A phenylalanine sits on one of our target's helices, a large hydrophobic ring with a negatively charged aspartate on either side of it in the sequence. The target is a DUF4240 domain-containing protein from Chitinophaga, and we are following a 65-residue minibinder designed against it. Structures and effects on binding alike are computed predictions, and may be mistaken.

Here is the target: MNMQAIFDHFNTHQEIPVDDVTWMIANKLEVYNALQVRTNRNFAIRLLASLVDLRKTYMHDIGIQDIAFGCLMVALHRQIGDCLLVWKAKNTDFDTYCGVDIELVPFMGLPATIAYLKTNTDPDAAKALTYIAGCDEEEDFGDLDRYYAHNDQHWFMTM

And here is the starting binder: MDLKELVKKIKDKKLRRLLERLAKAIENGESFDKDYVKILLRRLKRRNKKYAPDIDKVIKVLEKL

Backbone model:
Amino acid sequence: MNMQAIFDHFNTHQEIPVDDVTWMIANKLEVYNALQVRTNRNFAIRLLASLVDLRKTYMHDIGIQDIAFGCLMVALHRQIGDCLLVWKAKNTDFDTYCGVDIELVPFMGLPATIAYLKTNTDPDAAKALTYIAGCDEEEDFGDLDRYYAHNDQHWFMTM
Amino acid sequence: MDLKELVKKIKDKKLRRLLERLAKAIENGESFDKDYVKILLRRLKRRNKKYAPDIDKVIKVLEKL
Repeated sequence: MNMQAIFDHFNTHQEIPVDDVTWMIANKLEVYNALQVRTNRNFAIRLLASLVDLRKTYMHDIGIQDIAFGCLMVALHRQIGDCLLVWKAKNTDFDTYCGVDIELVPFMGLPATIAYLKTNTDPDAAKALTYIAGCDEEEDFGDLDRYYAHNDQHWFMTM
Repeated sequence: MDLKELVKKIKDKKLRRLLERLAKAIENGESFDKDYVKILLRRLKRRNKKYAPDIDKVIKVLEKL
């Protein structure tokens, strides 16, 4: 199993098989490095969706760290609208709500994220905005530039 | 115990937000890792002495589920 074979399968069938997901959560740094070499937003979105779906079905097989990993792969493509996908993934269940880093949601920065959420009519956008409004910017988010400076070192990338 | 009434008394934004979401999870019958949540609550108890008795009540609710 390697990333090229996984990408080839995705490009041909528009799917990520369970075995490919299982391999990728065991080889997160290889996935990260491959997506840094050649970005693929549609793959990252499908990977996150697959992780969420598998967690809903097989909770013990997909950990909080695996959901956070998928969120980071989406966040690194820096498309502002995807902050809502990351928010929804953080809210998969109570455990992911508690454990998935809130810093993954405003990956484009707090001002841009807040502006986007205010204009989005999705009910989840209002919930995300309310959540962020209840945060202390310094205490809860700290330095987002520093958070994203060493993406291979996050707690969820090494588990 | 009524987590909704407990939550109304809490002024700490982080603790209130967590307990509101926990109350919703319990109401909806969501499956979650009770042991993980108890560890999280014990950490919050150390950082939030004002609400320590309230956090203990929540831990007791989790032990009964």

The starting binder has no reliable placement on the target. Every substitution is made in the binder, and every variant is built from, and compared with, the best design so far.

## Variant 1: Positions 17, 21, 30 and 36

We begin with lysine in place of both Arg17 and Arg21, aspartate in place of Glu30, and tryptophan in place of Tyr36. The combination is expected to hurt. The charges on helix 2 and the following loop are preserved, while helix 3 gets a larger ring. Neither design has a dependable pose, so contacts cannot explain the loss.

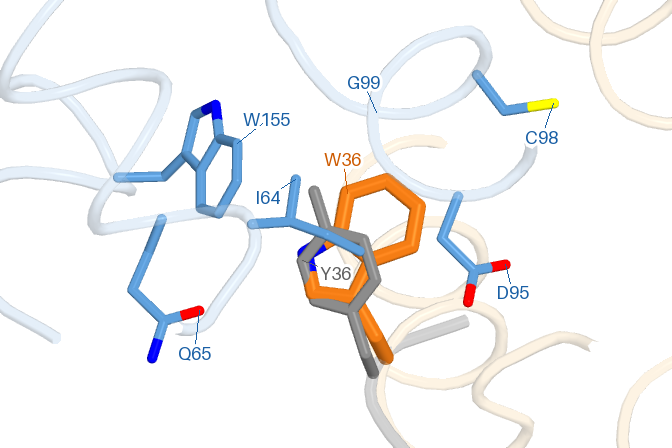
Tryptophan (orange, new) in place of Tyr36 (gray, old), with target residues including Cys98 and Trp155 (blue), the old binder laid onto the new pose. Dashes in these pictures mark polar contacts in a single prediction; some don't hold up in repeat predictions, and the text doesn't count them.

## Variant 2: Positions 21, 25 and 37

With lysine in place of Arg21, proline in place of Ala25 and isoleucine in place of Val37, the modelled interface deteriorates. Placement remains uncertain. Proline lacks the backbone amide hydrogen that a helix uses for hydrogen bonding, so it may disturb the late part of helix 2.

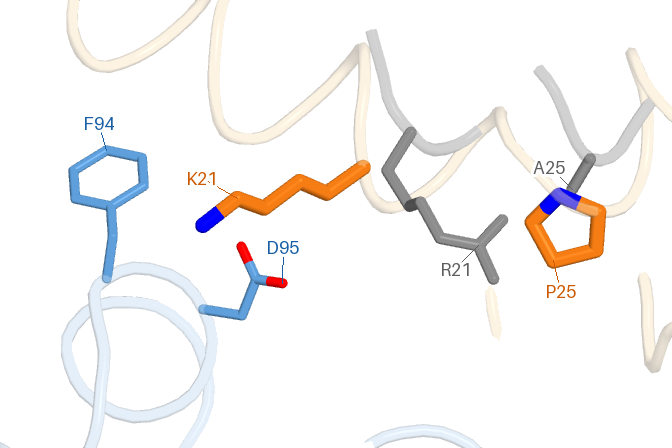
Lysine in place of Arg21 and proline in place of Ala25, with target Phe94 and Asp95, the old binder laid onto the new pose.

## Variant 3: Positions 18 and 40

Next come lysine in place of Leu18, on helix 2, and isoleucine in place of Leu40, on helix 3. The pair is predicted to be harmful. We have no trustworthy contacts, though putting a charge at a hydrophobic position is a plausible cost.

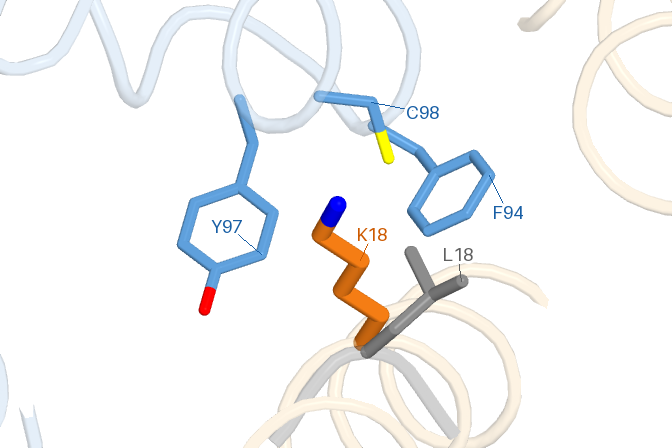
Lysine in place of Leu18, with target Phe94, Tyr97 and Cys98.

## Variant 4: Positions 21 and 33

Leucine in place of Arg21, with asparagine in place of Asp33, is expected to hurt. Helix 2 loses a positive charge and the loop a negative one. The binder still finds no definite position, leaving the cause open.

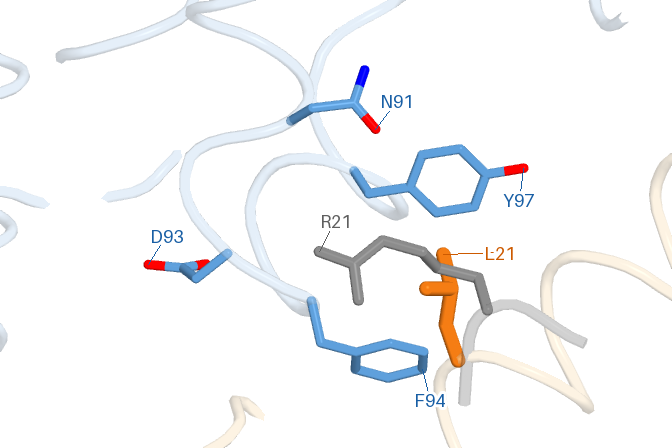
Leucine in place of Arg21, with target Asn91, Asp93, Phe94 and Tyr97.

## Variant 5: Positions 14, 30, 32 and 40

Now take arginine in place of Lys14, glutamine in place of both Glu30 and Leu40, and lysine in place of Phe32. The modelled interface deteriorates, and the pose stays unresolved. Two hydrophobic side chains become polar, which could cost packing within the binder or against the target.

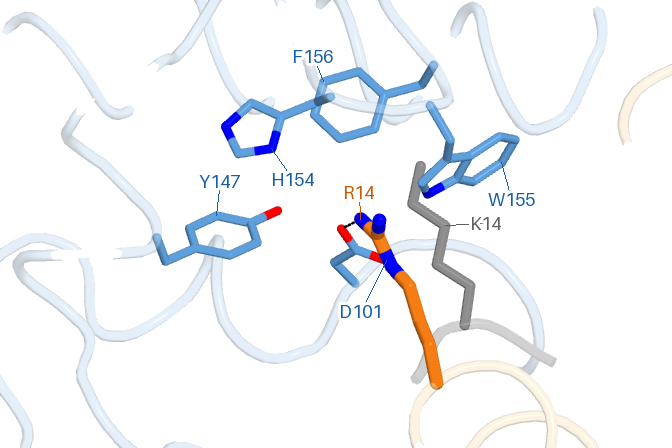
Arginine in place of Lys14, with target Asp101, Tyr147 and Trp155, the old binder laid onto the new pose.

## Variant 6: Positions 30 and 32

In the loop, threonine in place of Glu30 and tyrosine in place of Phe32 are together predicted to be harmful. One removes a charge and the other adds a hydroxyl to a ring. We have no firm pose and cannot tell which matters.

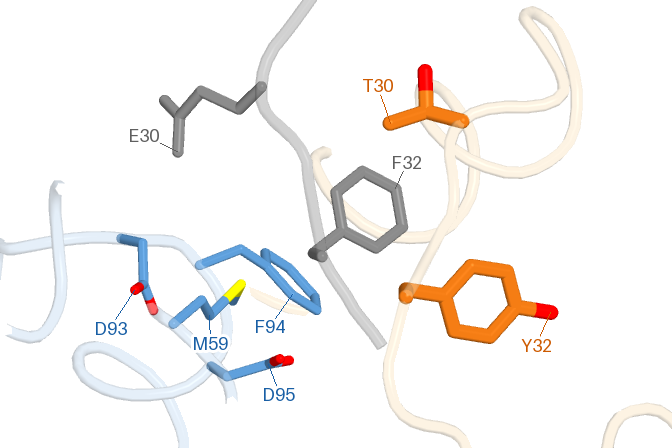
Tyrosine in place of Phe32 and threonine in place of Glu30, with target Asp93, Phe94 and Asp95.

## Variant 7: Positions 18 and 32

What about serine in place of Leu18 and isoleucine in place of Phe32? This is expected to hurt. Both shrink a hydrophobic side chain, perhaps removing useful packing surface, but the placement is too uncertain to say.

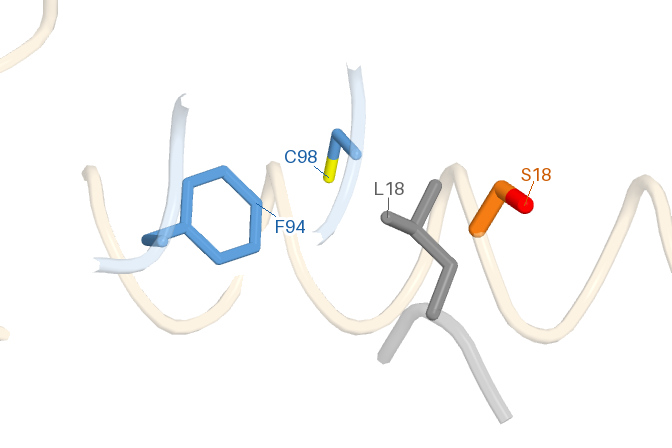
Serine in place of Leu18, with target Phe94 and Cys98.

## Variant 8: Positions 17 and 22

With leucine in place of Arg17 and arginine in place of Leu22, the modelled interface deteriorates. No convincing pose emerges. Helix 2 keeps the same composition, which suggests that the arrangement of its charged and hydrophobic groups matters.

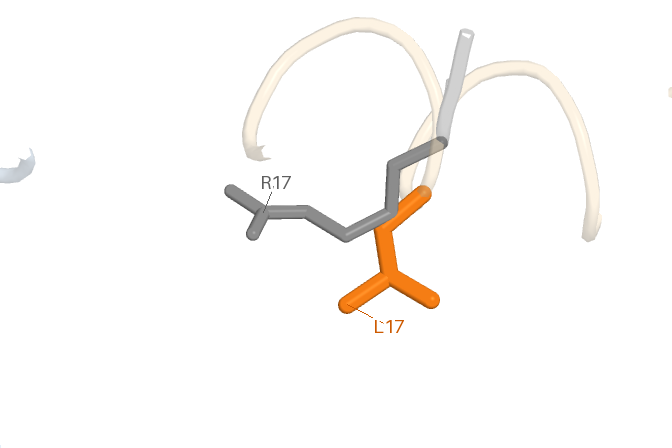
Leucine in place of Arg17, the old binder laid onto the new pose, with no target residue close enough to draw.

## Variant 9: Positions 17, 22 and 30

Here we have glutamate in place of Arg17, phenylalanine in place of Leu22 and serine in place of Glu30. The set is predicted to be harmful. Helix 2 takes a charge reversal and a bulky ring, and the loop loses a charge, but there are no reliable contacts to interpret.

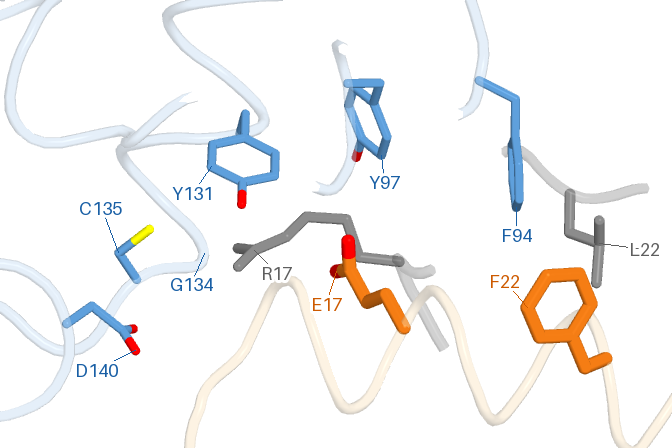
Glutamate in place of Arg17 and phenylalanine in place of Leu22, with target Phe94, Tyr97, Tyr131 and Asp140.

## Variant 10: Positions 25, 36 and 40

Asparagine in place of Ala25, phenylalanine in place of Tyr36 and histidine in place of Leu40 are collectively expected to hurt. Two nonpolar helical positions turn polar and a ring loses its hydroxyl. With the pose unsettled, the reason is unclear, and the starting binder remains the best design so far.

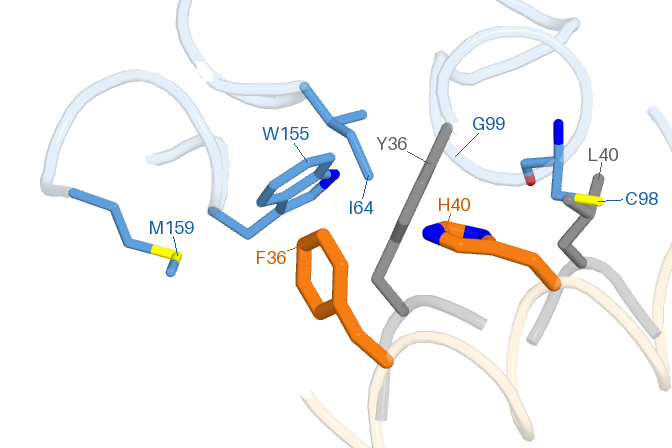
Phenylalanine in place of Tyr36 and histidine in place of Leu40, with target Ile64, Cys98 and Trp155, the old binder laid onto the new pose.

## Variant 11: Positions 13 and 17

Next come proline in place of Lys13 and histidine in place of Arg17. The modelled interface improves greatly, and both substitutions are carried forward.

We now have a well-defined pose. The binder's Pro13 rests against target Gly134, and its His17 against target Tyr131. Glycine has no side chain, so it plausibly leaves room for a compact proline ring, and proline is usually tolerated at the start of a helix, where this one sits. Histidine offers a short, flat ring to the target's tyrosine. Lysine, leucine and glutamate at position 17 all appeared in poorer variants, but none had Pro13, so we cannot divide the credit.

In this pose the binder's Leu18, Arg21, Ala25 and Phe32 gather around target Phe94, the phenylalanine we opened with.

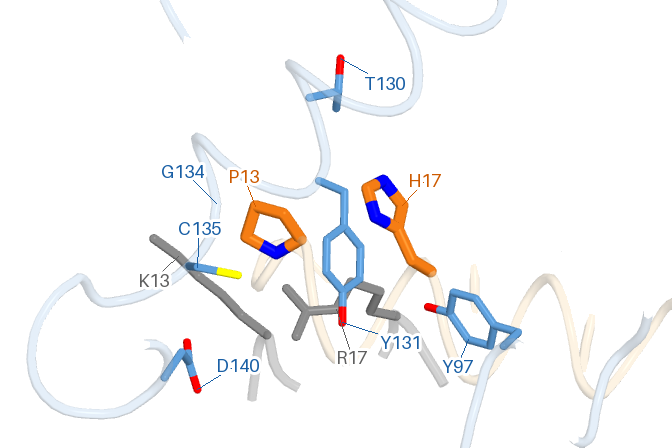
Histidine in place of Arg17 and proline in place of Lys13, with target Tyr97, Thr130, Tyr131 and Gly134.

## Variant 12: Positions 17, 32, 40 and 47

Now take tyrosine in place of each of His17, Phe32 and Arg47, with lysine in place of Leu40. This is predicted to be very harmful, and we keep variant 11.

The defined pose is lost. Beforehand, His17 lies against target Tyr131, Phe32 against target Phe94 and Leu40 against target Cys98, while Arg47 forms salt bridges with target Glu139 and Asp140. Tyrosine cannot replace that positive charge, and it may be too long at the other two sites. Lysine, meanwhile, brings a charge to a nonpolar contact. Any of these could contribute.

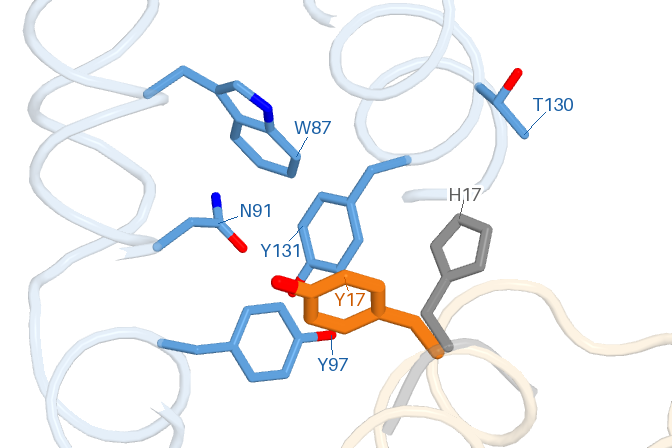
Tyrosine in place of His17, with target Trp87, Asn91, Tyr97 and Tyr131, the variant laid onto the earlier pose.

## Variant 13: Positions 9, 13, 31 and 43

With leucine in place of Lys9, lysine in place of Pro13, and glutamate in place of both Ser31 and Arg43, the modelled interface deteriorates sharply.

The binder's Lys9 and Arg43 have no lasting target contact to lose, and Ser31 only grazes target Asp95. Suspicion therefore falls on removing Pro13 from target Gly134, although a glutamate near Asp95 could also be repelled. His17 is still present, yet it is not enough to preserve a reliable pose here.

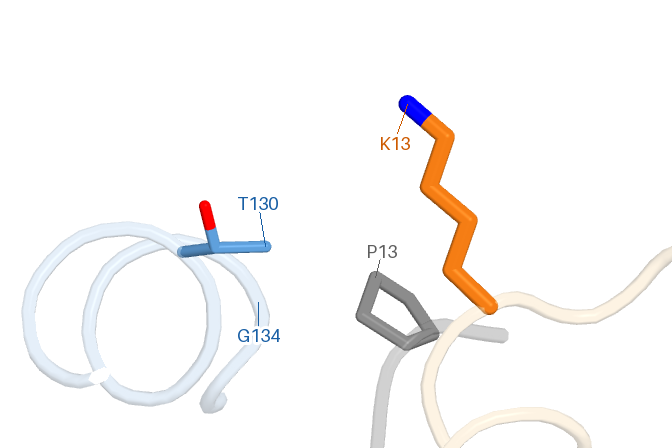
Lysine in place of Pro13, with target Thr130 and Gly134, the variant laid onto the earlier pose.

## Variant 14: Positions 13, 25, 32 and 36

Here we have arginine in place of Pro13, valine in place of Ala25, leucine in place of Phe32 and glutamate in place of Tyr36. The set is expected to hurt badly.

Placement becomes uncertain again. We give up the proline against target Gly134, reshape the Ala25 and Phe32 contacts with target Phe94, and swap a ring lying on target Cys98 for an acid. Both variants that remove Pro13 lose the pose, which hints at its importance without isolating it.

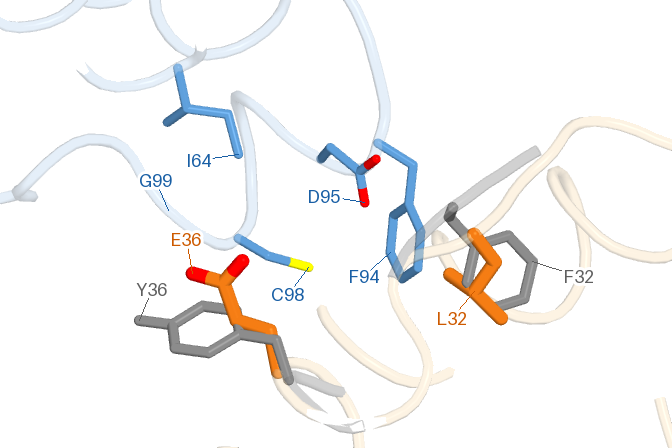
Glutamate in place of Tyr36 and leucine in place of Phe32, with target Phe94, Asp95 and Cys98, the variant laid onto the earlier pose.

## Variant 15: Positions 18, 21, 33 and 47

What about methionine in place of both Leu18 and Arg21, serine in place of Asp33 and lysine in place of Arg47? The combination is predicted to be helpful, and becomes the best design so far.

Where Leu18 meets target Phe94, Met18 reaches target Tyr97 as well. Met21 gives up the arginine's hydrogen bond to target Asn91, but keeps contact with both aromatic rings and nestles against target Asn91 and Asp93. Flexible, nonpolar methionine may mould itself well to this surface. Nearby, Pro13 gains contact with target Thr130, and Lys14 with target Gly134 and Cys135.

There are losses too. Ser33 drops the backbone hydrogen bond that Asp33 makes to target Asp95, and Lys47 pairs with target Glu139 but no longer Asp140. Broader packing seems to outweigh these, though no single substitution can claim the gain.

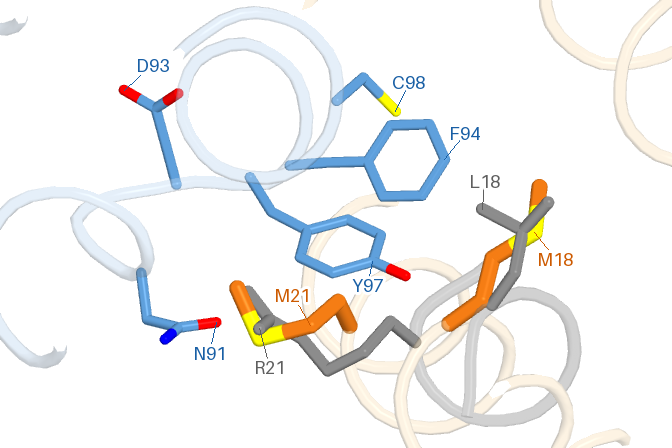
Methionine in place of Arg21 and Leu18, with target Asn91, Asp93, Phe94 and Tyr97.

## Variant 16: Positions 2, 6 and 31

With serine in place of Asp2, isoleucine in place of Leu6 and aspartate in place of Ser31, the modelled interface improves. All three are carried forward.

The contacts offer little explanation. Position 2, near the chain's start, and position 6, in helix 1, make no persistent target contact before or after, and loop position 31 still just brushes target Asp95. The binder's Glu30 newly touches target Asp93, but that brings like charges together, hardly an obvious benefit.

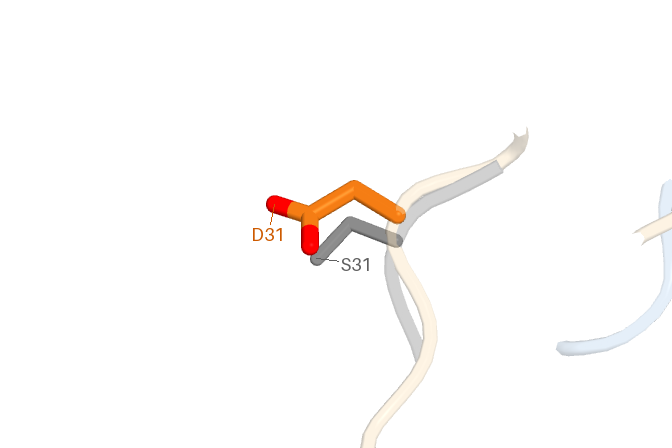
Aspartate in place of Ser31, with no target residue close enough to draw.

## Variant 17: Positions 36 and 37

On helix 3, lysine in place of Tyr36 and alanine in place of Val37 are predicted to be harmless, with no clear gain, so variant 16 stays.

By this stage Tyr36 has no consistent target contact, and the lysine has none either. Alanine still touches target Phe94, as valine does. The backbone hydrogen bond between binder position 33 and target Asp95 returns, as does the contact of Leu40 with target Cys98. Extra contacts, then, need not make a better design.

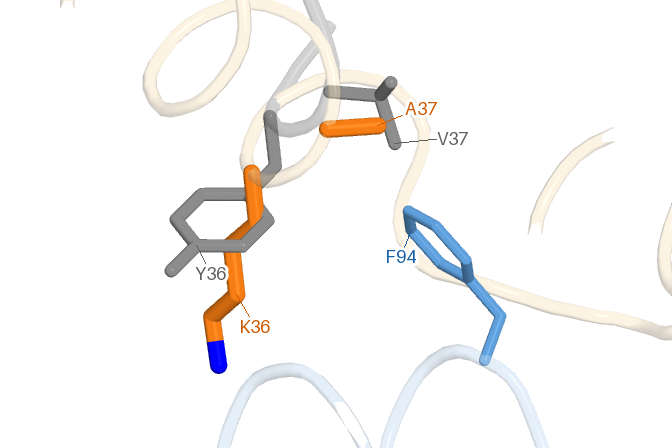
Alanine in place of Val37 and lysine in place of Tyr36, with target Phe94.

## Variant 18: Positions 8 and 60

Next come glutamate in place of Lys8 and arginine in place of Lys60. The modelled interface is essentially unchanged, and neither is kept. These positions, on helices 1 and 4, do not steadily engage the target in either design, which probably explains why even a charge reversal is tolerated.

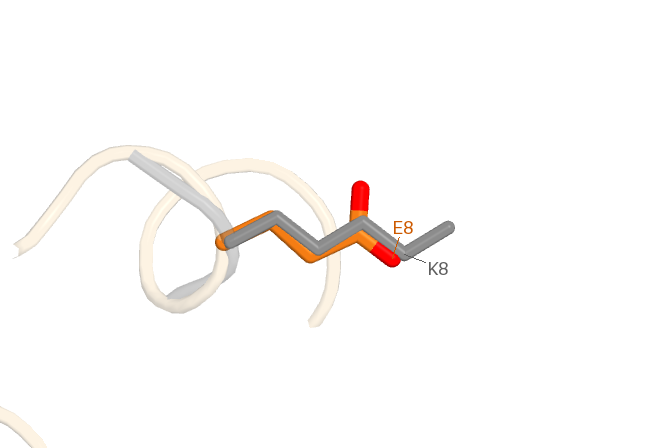
Glutamate in place of Lys8, with no target residue close enough to draw.

## What the target wants

The best design overall is variant 16, which combines the substitutions of variants 11, 15 and 16 and is predicted to be far better than the start.

Its sequence is: MSLKEIVKKIKDPKLRHMLEMLAKAIENGEDFSKDYVKILLRRLKRKNKKYAPDIDKVIKVLEKL

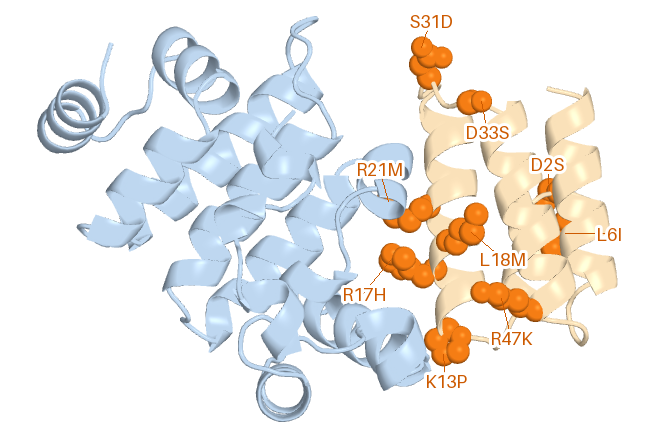
The final complex, with the target pale blue, the binder pale orange and the side chains that differ from the start as orange spheres.

The predictions favor a hydrophobic cradle for target Phe94, formed by the binder's Met18, Met21, Leu22, Ala25, Phe32 and Val37, with the flexible methionines extending to target Tyr97. They also favor compact rings early in helix 2: Pro13 against target Thr130 and Gly134, and His17 among target Trp87, Tyr97 and Tyr131, with a hydrogen bond to target Asn91.

Positive side chains suit the neighboring acidic patch in the model, where Lys14 pairs with target Asp140 and Lys47 with target Glu139. The binder's Glu30 hydrogen bonds to the backbone of target Phe94, despite the like charge of target Asp93 close by.

The cautions are inferences, because the substitutions always come in groups. The predictions tolerate alanine at binder position 37 alongside lysine at 36. They lean against replacing Pro13, His17 or Phe32, enlarging Ala25, or putting charged or polar side chains at positions 18 and 22, which face the target's phenylalanine.